# Side-chain changes in a minibinder against a putative peptidase

A phenylalanine on a surface loop was the most distinctive residue of the site on this target, a putative peptidase from Pseudomonadota. Around it lay other loops with hydrophobic patches, and strands and a helix bearing charged side chains. The binder was a helical protein of 66 residues. All structures and binding effects described here were computed, not measured.

Target sequence: MEPDLTAIMRLVERNAERLLEEAVAIATIPAPSFNEAKRGAHIARRFSEVGLADVASDEIGNVTGRRAGRGPRVMVVSHMDTVFPLETPLQPRVEGDRLYCPGIRDNSAAVANLISLARLLQESNLSLPCDLILASSVCEEGLGDLRGIRRLMATWGDKVDAVVAYDGDLGTVVYGGAGSKRYKITYRAEGGHSFSAFGNPSAVHGLAAACARFCQIPVPRDPKTTLNVGKFNGGVSVNVIAQEAVAVIDMRSVSQLELEKVASAARDIFQTTAQEFGCQHDIEQVGDRPGGGIDAAHPLIRTACDVLTAMGITPNKTYSSTDANIPFSLDIPALSIGSSLGKGVHSVGESLHIPSMVPGLQQLIQFLSRLDSTVVPSRSRT

Starting binder: RKLNFLNPEDDRKFLKEARKMEAKFYKEFPELFEKMGDDPEYFFDKMFEFMQQSPVVKAYFKWLRR

In silico complex, binder last:
Amino acid sequence: MEPDLTAIMRLVERNAERLLEEAVAIATIPAPSFNEAKRGAHIARRFSEVGLADVASDEIGNVTGRRAGRGPRVMVVSHMDTVFPLETPLQPRVEGDRLYCPGIRDNSAAVANLISLARLLQESNLSLPCDLILASSVCEEGLGDLRGIRRLMATWGDKVDAVVAYDGDLGTVVYGGAGSKRYKITYRAEGGHSFSAFGNPSAVHGLAAACARFCQIPVPRDPKTTLNVGKFNGGVSVNVIAQEAVAVIDMRSVSQLELEKVASAARDIFQTTAQEFGCQHDIEQVGDRPGGGIDAAHPLIRTACDVLTAMGITPNKTYSSTDANIPFSLDIPALSIGSSLGKGVHSVGESLHIPSMVPGLQQLIQFLSRLDSTVVPSRSRT
Amino acid sequence: RKLNFLNPEDDRKFLKEARKMEAKFYKEFPELFEKMGDDPEYFFDKMFEFMQQSPVVKAYFKWLRR
């Protein structure tokens, strides 16, 4: 039996100005990745003020709070960090139905809607079929390398039944995230004068052969898997047999299994080709982003799409890199759903479509109201 | 001694170095930041490469991915 949500949907509409005020308060506190402490303190204070239980900050600055409920435990996470340097001007500017502020749509508006979710659930006394952990993570962007959600999953991964990343454009439903591995390969050889030492190993000859073989590794189109030699450098002079060559390769897949397969084949090729050409080799991992996903027909994905369709929004099911990458890689049921609409994400000219915050929060409430044990079974470990 | 980033002292050492290296990157490559919105993956790939010139930052990412 689905609850009647009419009253809380209207309450969200009546709170449109307060939704924006919450977002502006967050967006105007600087929070570059690795430097989120002041924003985190604000979020923790607001979580407590809107009645969440067990509000805590962990050792790296993630903020969590709980709204107790019966049924499966669902973590909803929105990252607090931004891509902008600490000194970036953050003065908000309204122009028509848009608010201009760096980081306002990505991801301050989403964090604000988690705070407003807690406030309006309390004011309406609405019962959800799930036990909620609301989280605001650090270091989702850029070089943060998902360290916030990695820590959250270390603490909570065995204690939650699903993870919802609340991030991105309203209408988007992310059911997977591509992973990547990158290697820096160095070949070394004795070298020598190109004429008088002819026959000595060449680092350039060896590495060129290895890269050619690497490019021929068979990879599937589905699950999409790719490989690339992005950099290749070597040699010092035309008349010198090269003593050193360096390549940087990139491998990606929407399947963690396929990513591991191509990476293993790559290591074997670079190792055996070095031996064949008489070169010393070194293979250094210089990038590793885990990936994975769930079935596009998974009950979480169907439920998210049904909510959007009922709102008259066409769902866009896709792959993207989000906080959900980490629970995907751990086989924890997860997805990402969008929060609002904007333009200029990752630029100082970023703007939020102000009216979009209302349906963004209405979507989240409707989605959570459907997350009972039939959609999110209790997890067990083996 | 080997760095362990569950240890708060080692984590603080990482954060100090990461902030320093980010500041240097923005000073040396301001044009990349101006174009970040056009290709954010390229921007962050370049920043990641640059920041790993710090042995502490490099050690952190190796540890994080273990």
């Amino acid at each position: 039996m689905e609850p009647d949500l009419t009253a809380i949907m209207r309450l969200v509409e009546r709170n449109a100005e307060r939704l924006l005020e919450e977002a502006v308060a967050i967006a105007t506190i600087p929070a570059p990745s690795f430097n989120e402490a002041k924003r985190g303190a604000h979020i923790a204070r607001r979580f407590s003020e809107v009645g969440l239980a067990d509000v805590a900050s962990d050792e790296i600055g993630n903020v969590t709070g709980r709204r107790a409920g019966r049924g499966p435990r669902v973590m909803v996470v929105s990252h607090m960090d931004t891509v902008f340097p600490l000194e970036t001007p953050l003065q908000p500017r309204v122009e028509g139905d848009r608010l201009y502020c760096p980081g306002i749509r990505d991801n301050s508006a989403a964090v604000a809607n988690l705070i407003s979710l807690a406030r309006l659930l309390q004011e309406s006394n609405l019962s959800l079929p799930c036990d909620l952990i609301l989280a605001s993570s650090v270091c989702e962007e850029g070089l943060g390398d998902l360290r916030g959600i990695r820590r959250l999953m270390a603490t909570w991964g065995d204690k939650v039944d699903a993870v919802v990343a609340y991030d991105g454009d309203l209408g988007t439903v992310v059911y997977g995230g591509a992973g990547s591995k990158r290697y820096k390969i160095t070949y070394r050889a004795e070298g020598g004068h190109s004429f008088s030492a002819f026959g000595n190993p060449s680092a350039v000859h060896g590495l060129a052969a290895a890269c050619a073989r690497f490019c021929q590794i068979p990879v599937p189109r589905d699950p999409k898997t790719t490989l690339n030699v992005g950099k290749f450098n070597g040699g010092v002079s035309v008349n010198v047999i090269a003593q050193e060559a360096v390549a940087v390769i990139d491998m990606r897949s929407v399947s963690q299994l396929e990513l591991e397969k191509v990476a293993s084949a790559a290591r074997d090729i670079f190792q055996t080709t070095a031996q064949e050409f008489g070169c010393q080799h070194d293979i250094e991992q210089v990038g590793d982003r885990p990936g994975g996903g769930i079935d596009a027909a998974h009950p979480l994905i169907r439920t998210a799409c049904d909510v959007l369709t009922a709102m008259g929004i066409t769902p866009n099911k896709t792959y993207s890199s989000t906080d959900a990458n980490i629970p995907f890689s751990l086989d924890i049921p997860a997805l990402s759903i969008g929060s609002s609409l904007g333009k200029g994400v990752h630029s100082v000219g970023e703007s939020l479509h102000i009216p979009s915050m209302v349906p963004g929060l209405q979507q989240l409430i409707q989605f959570l109201s459907r997350l009972d044990s039939t959609v999110v079974p209790s997890r067990s470990r083996t | 001694r080997k760095l362990n980033f569950l240890n708060p002292e080692d984590d603080r050492k990482f954060l100090k170095e990461a902030r320093k290296m980010e500041a240097k990157f923005y000073k040396e490559f301001p044009e990349l930041f101006e174009k970040m919105g056009d290709d954010p993956e390229y921007f962050f790939d370049k920043m990641f490469e640059f920041m790993q010139q710090s042995p502490v930052v490099k050690a952190y990412f190796k540890w994080l991915r273990r």

Initially, the binder's first helix lay against that phenylalanine, target Phe34, and its second covered target Val83 to Pro85. The third met target Leu143 and several basic residues, while the fourth lay near target Asp145. Each design was made from and compared with the reference, the best design up to that point. Mutated residues always belong to the binder.

## 1. Positions 19, 22 and 48

With glutamine in place of both Arg19 and Glu22, and arginine in place of Phe48, predicted affinity was higher. In the first helix, Gln19 kept the hydrogen bond to the backbone of target Phe34, and Gln22 added one to that of target Ser33. In the third, Arg48 still leaned on target Leu143 but traded packing against target Val286 for a bond to the Gly142 backbone, despite the like charge of target Arg182 nearby. The new backbone bonds may have helped, although no mutation was tested alone. This design became the reference.

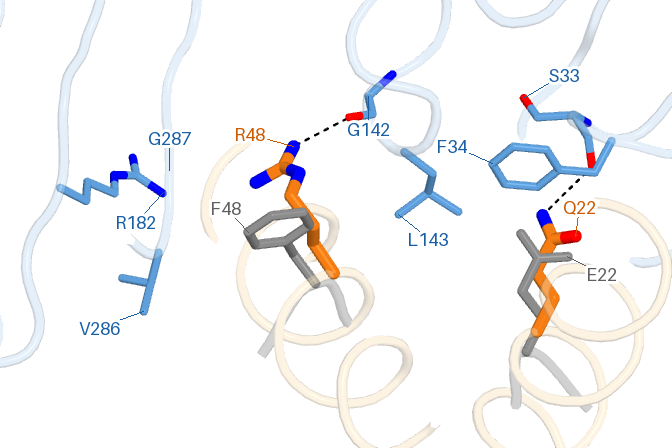
Arginine in place of Phe48 and glutamine in place of Glu22 near target Ser33, Phe34, Gly142 and Leu143, with old side chains gray, new ones orange and target residues blue. In every panel, a dashed line is a polar contact in that particular model; the text counts only contacts that most of the models share.

## 2. Position 65

Tyrosine in place of Arg65 made computed binding go up. This fourth-helix arginine had bonded to the backbone of target Gln285 and touched Gln285 and Asp288. Tyrosine lay along the whole target stretch from Gln285 to Asp288 and hydrogen-bonded to target Asp145, although binder Phe61 lost contact with that aspartate. A broad ring with a polar tip probably suited the strand's surface. The mutation was carried forward.

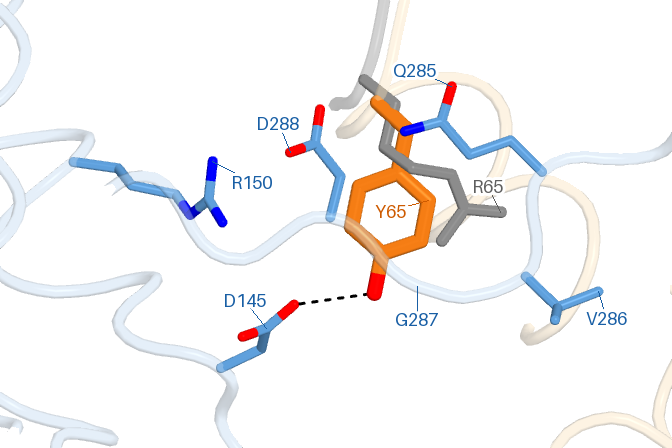
Tyrosine in place of Arg65, with target Asp145 and Gln285 to Asp288.

## 3. Positions 44 and 64

The design with methionine in place of Phe44 and aspartate in place of Leu64 was expected to be a much weaker binder. Met44, in the third helix, retained target Val83 and Gly142 but lost Leu143. In the fourth helix, Asp64 gave up leucine's packing against target Arg150 and brought negative charge close to target Asp288. Binder Arg48 and Tyr65 also lost their hydrogen bonds. Poorer packing, repulsion or both could have been responsible.

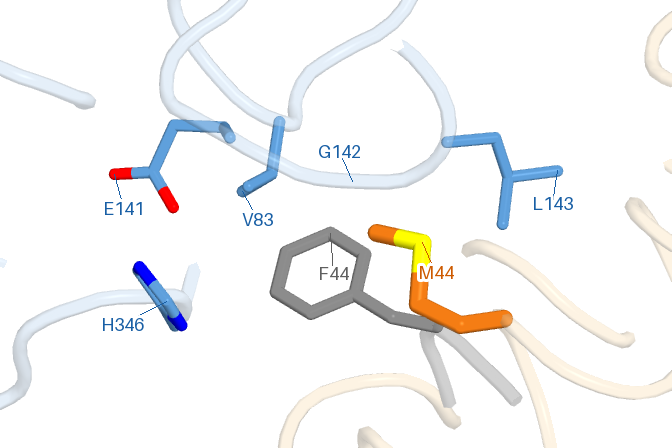
Methionine in place of Phe44, with target Val83, Gly142 and Leu143.

## 4. Positions 15, 33 and 41

Arginine in place of Leu15, valine in place of Phe33 and lysine in place of Glu41 gave far lower predicted affinity. The complex could not be modelled reliably, so the new contacts were unknown. In the reference, Leu15 had rested on target Phe34, Phe33 had covered target Phe84, Pro85 and Val348, and Glu41 had paired with target Arg182 and Arg252. Disturbing both hydrophobic patches while reversing a complementary charge plausibly removed too much support.

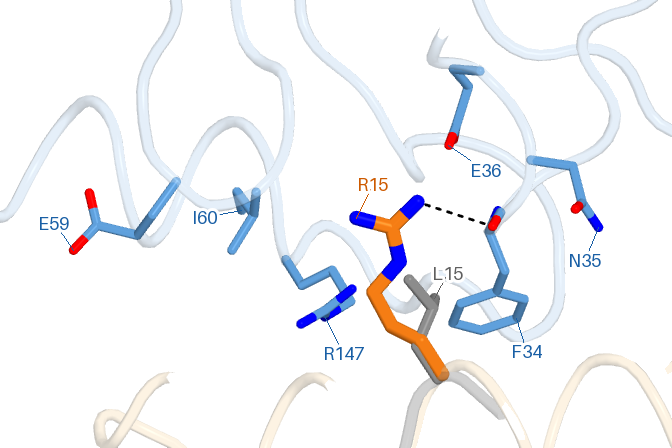
Arginine in place of Leu15, with target Phe34, Asn35 and Arg147.

## 5. Positions 15, 26 and 65

Computed binding went down with methionine in place of Leu15, phenylalanine in place of Tyr26 and arginine in place of Tyr65. Met15 still touched target Phe34. Phe26 stayed on target Pro85 but lacked the hydroxyl that had bonded to the backbone of target Val83. Arg65 lost target Val286 and the bond to Asp145. Given design 2, the return to arginine probably explained at least part of the decline.

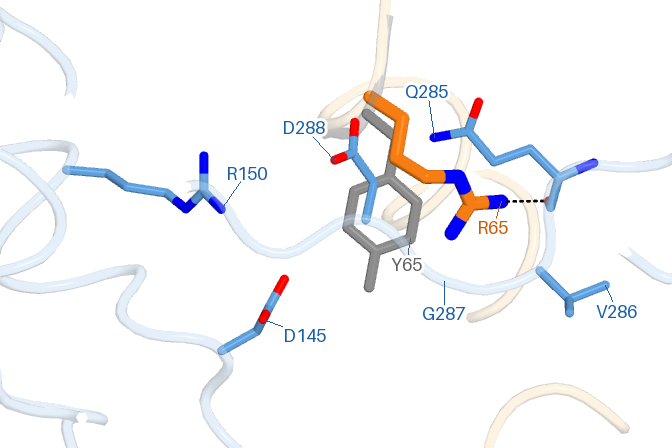
Arginine in place of Tyr65, with target Asp145 and Gln285 to Asp288.

## 6. Positions 14, 15 and 33

Aspartate in place of Phe14, lysine in place of Leu15 and isoleucine in place of Phe33 left predicted affinity much lower. No trustworthy binding arrangement emerged. Charged groups had replaced two hydrophobic partners of target Phe34, and a smaller, branched side chain had replaced the ring against target Phe84, Pro85 and Val348. Either change could have undermined the interface.

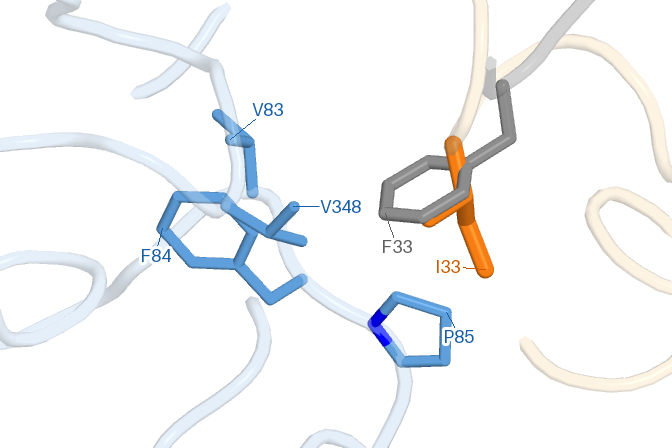
Isoleucine in place of Phe33, laid onto the earlier design's pose beside target Phe84, Pro85 and Val348.

## 7. Positions 52 and 64

With glutamate in place of Gln52 and histidine in place of Leu64, computed binding went up sharply. Position 52, in the third helix, had no lasting target contact before or after. His64 preserved the packing against target Arg150 and added a hydrogen bond to target Asp145. Binder Arg48 moved its bond from the backbone of target Gly142 to that of Val286 and no longer crowded target Arg182, while binder Tyr65 gained a backbone bond to target Gln285.

Histidine's ability both to pack and to donate a hydrogen bond offered a plausible explanation, but an indirect effect of Glu52 could not be excluded. Both mutations entered the reference.

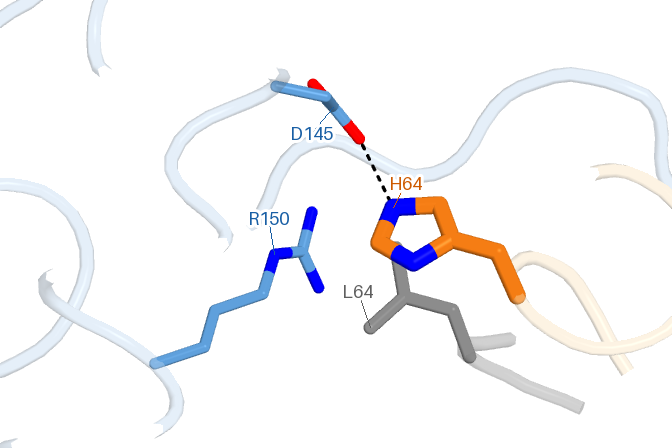
Histidine in place of Leu64, with target Asp145 and Arg150.

## 8. Position 49

Aspartate in place of Glu49 left predicted affinity about the same. Either acid formed a salt bridge from the third helix to target Lys231, whose flexibility may have accommodated the shorter side chain. The reference kept glutamate.

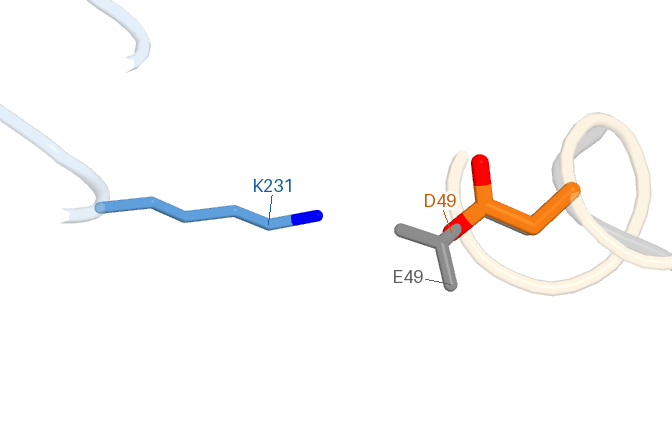
Aspartate in place of Glu49, with target Lys231.

## 9. Position 60

The design carrying aspartate in place of Tyr60 was expected to be a far weaker binder. This fourth-helix tyrosine had only grazed target Arg147. Aspartate formed a salt bridge with that arginine, but binder Asp11 lost its own bridge there and paired with target Arg151 instead. Binder Tyr65 also lost packing against target Gln285. The new bridge thus seemed to displace an existing one, and removing the ring may have unsettled the binder's own packing.

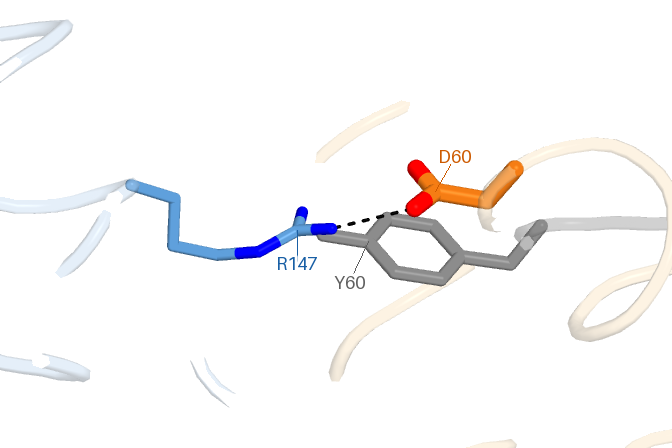
Aspartate in place of Tyr60, with target Arg147.

## 10. Positions 6, 14 and 33

Computed binding fell steeply with tyrosine in place of Leu6, tryptophan in place of Phe14 and methionine in place of Phe33. In the binder's opening loop, position 6 lost its marginal contacts with target Glu59 and Arg151. Trp14 remained on target Phe34, and Met33 kept target Phe84 and Pro85 but lost Val348. These modest contact changes did not clearly account for so large a drop.

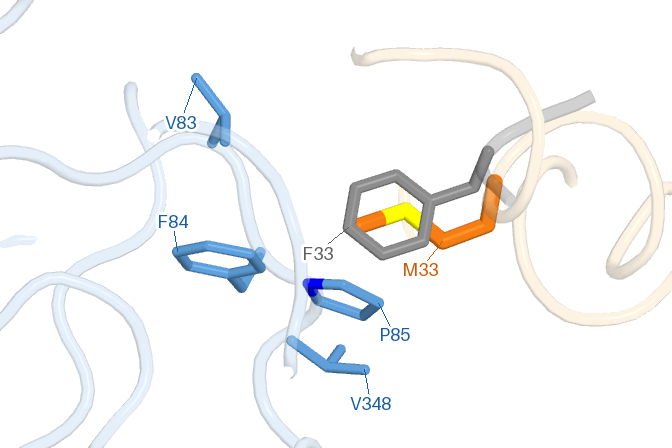
Methionine in place of Phe33, with target Phe84, Pro85 and Val348.

## 11. Position 15

Phenylalanine in place of Leu15 resulted in much lower predicted affinity. The ring touched target Arg147 as well as Phe34, but binder Ala18 lost contact with Phe34 and binder Gln22 lost its bond to the backbone of target Ser33. The bulkier residue probably disturbed the close fit of the first helix against this loop.

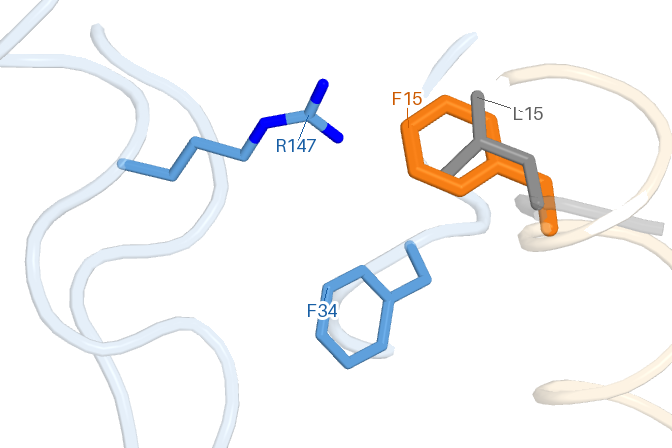
Phenylalanine in place of Leu15, with target Phe34 and Arg147.

## 12. Positions 22 and 60

With leucine in place of Gln22 and phenylalanine in place of Tyr60, the design was expected to be a weaker binder. Leu22 could not donate glutamine's hydrogen bond to the backbone of target Ser33 and only brushed the loop. Phe60 made firmer contact with target Arg147 than tyrosine had. The missing bond was a plausible cause, though the two mutations were not separated.

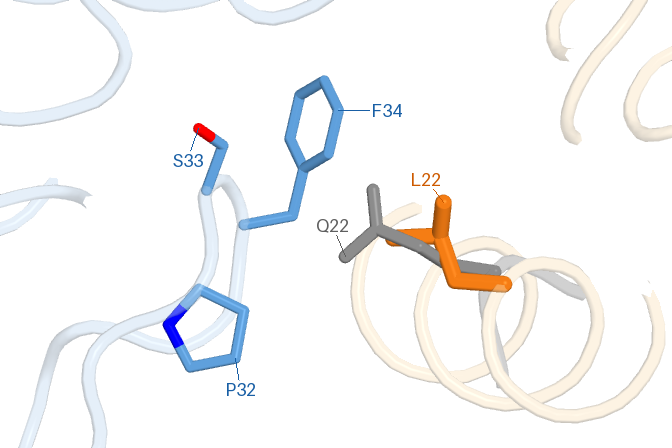
Leucine in place of Gln22, with target Pro32, Ser33 and Phe34.

## 13. Positions 15, 49 and 60

Tyrosine in place of Leu15, lysine in place of Glu49 and threonine in place of Tyr60 sent computed binding far down. Tyr15 kept target Phe34, reached target Cys139, and bonded to target Glu36 and the Ile60 backbone. Thr60, like tyrosine, scarcely met target Arg147. Lys49 lost the salt bridge to target Lys231, and the bridges from binder Glu41 to target Arg252 and binder Asp45 to target Arg182 also disappeared, as did binder Arg48's backbone bond. New contacts near the binder's amino terminus apparently could not offset these third-helix losses.

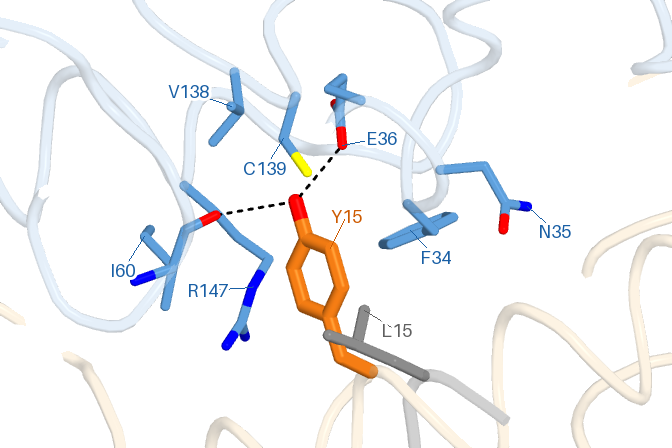
Tyrosine in place of Leu15, with target Phe34, Glu36, Ile60 and Cys139.

## 14. Positions 19 and 65

Predicted affinity was much lower with methionine in place of Gln19 and valine in place of Tyr65. Met19 packed against target Phe34 and Asn35 but lost the bond to the Phe34 backbone. Val65 kept its backbone bond to target Gln285, yet packed only against target Val286 and Gly287, no longer covering Gln285 or Asp288. Either loss may have mattered.

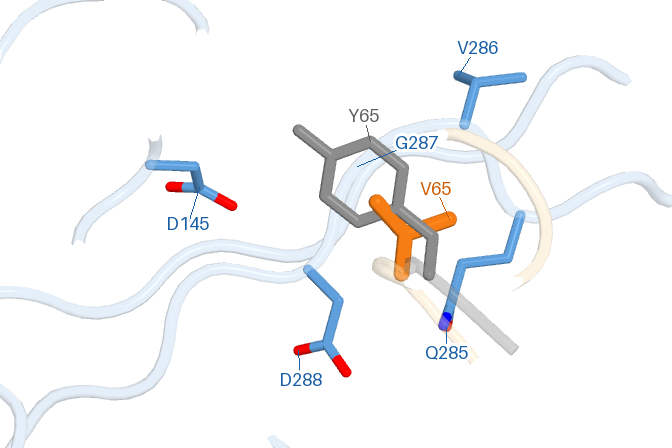
Valine in place of Tyr65, with target Asp145 and Gln285 to Asp288.

## What the target wanted from a binder

Design 7 was the best overall and was expected to be a much stronger binder than the starting protein. It carried Gln19, Gln22, Arg48, Glu52, His64 and Tyr65, and its interface was predicted with confidence.

Final binder: RKLNFLNPEDDRKFLKEAQKMQAKFYKEFPELFEKMGDDPEYFFDKMREFMEQSPVVKAYFKWHYR

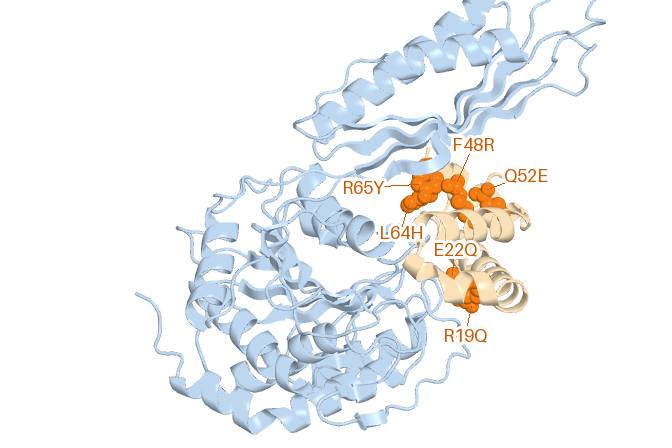
The final complex, with the target pale blue, the binder pale orange and side chains that differ from the start as orange spheres.

The predictions favored a snug hydrophobic surround for target Phe34, formed by binder Phe14, Leu15 and Ala18, with hydrogen-bond donors at binder positions 19, 22 and 26 reaching the target backbone. Binder Phe33 and Met36 covered the patch around target Val83 to Pro85, while binder Phe44, Met47 and Arg48 met target Leu143. Acids at binder positions 11, 41, 45 and 49 complemented the target's basic residues, with either acid serving at 49. Near target Asp145 and the adjoining strand, the predictions favored polar rings, histidine at binder position 64 and tyrosine at 65.

Single mutations argued against phenylalanine at binder position 15 and aspartate at 60. Evidence from combined mutations, and therefore less certain, also disfavored charge at 14 or 15, loss of the rings at 33, 44 or 65, loss of the donors at 19, 22 or 26, lysine at 41 or 49, and an acid at 64. An added contact did not raise predicted affinity when it came at the expense of established ones.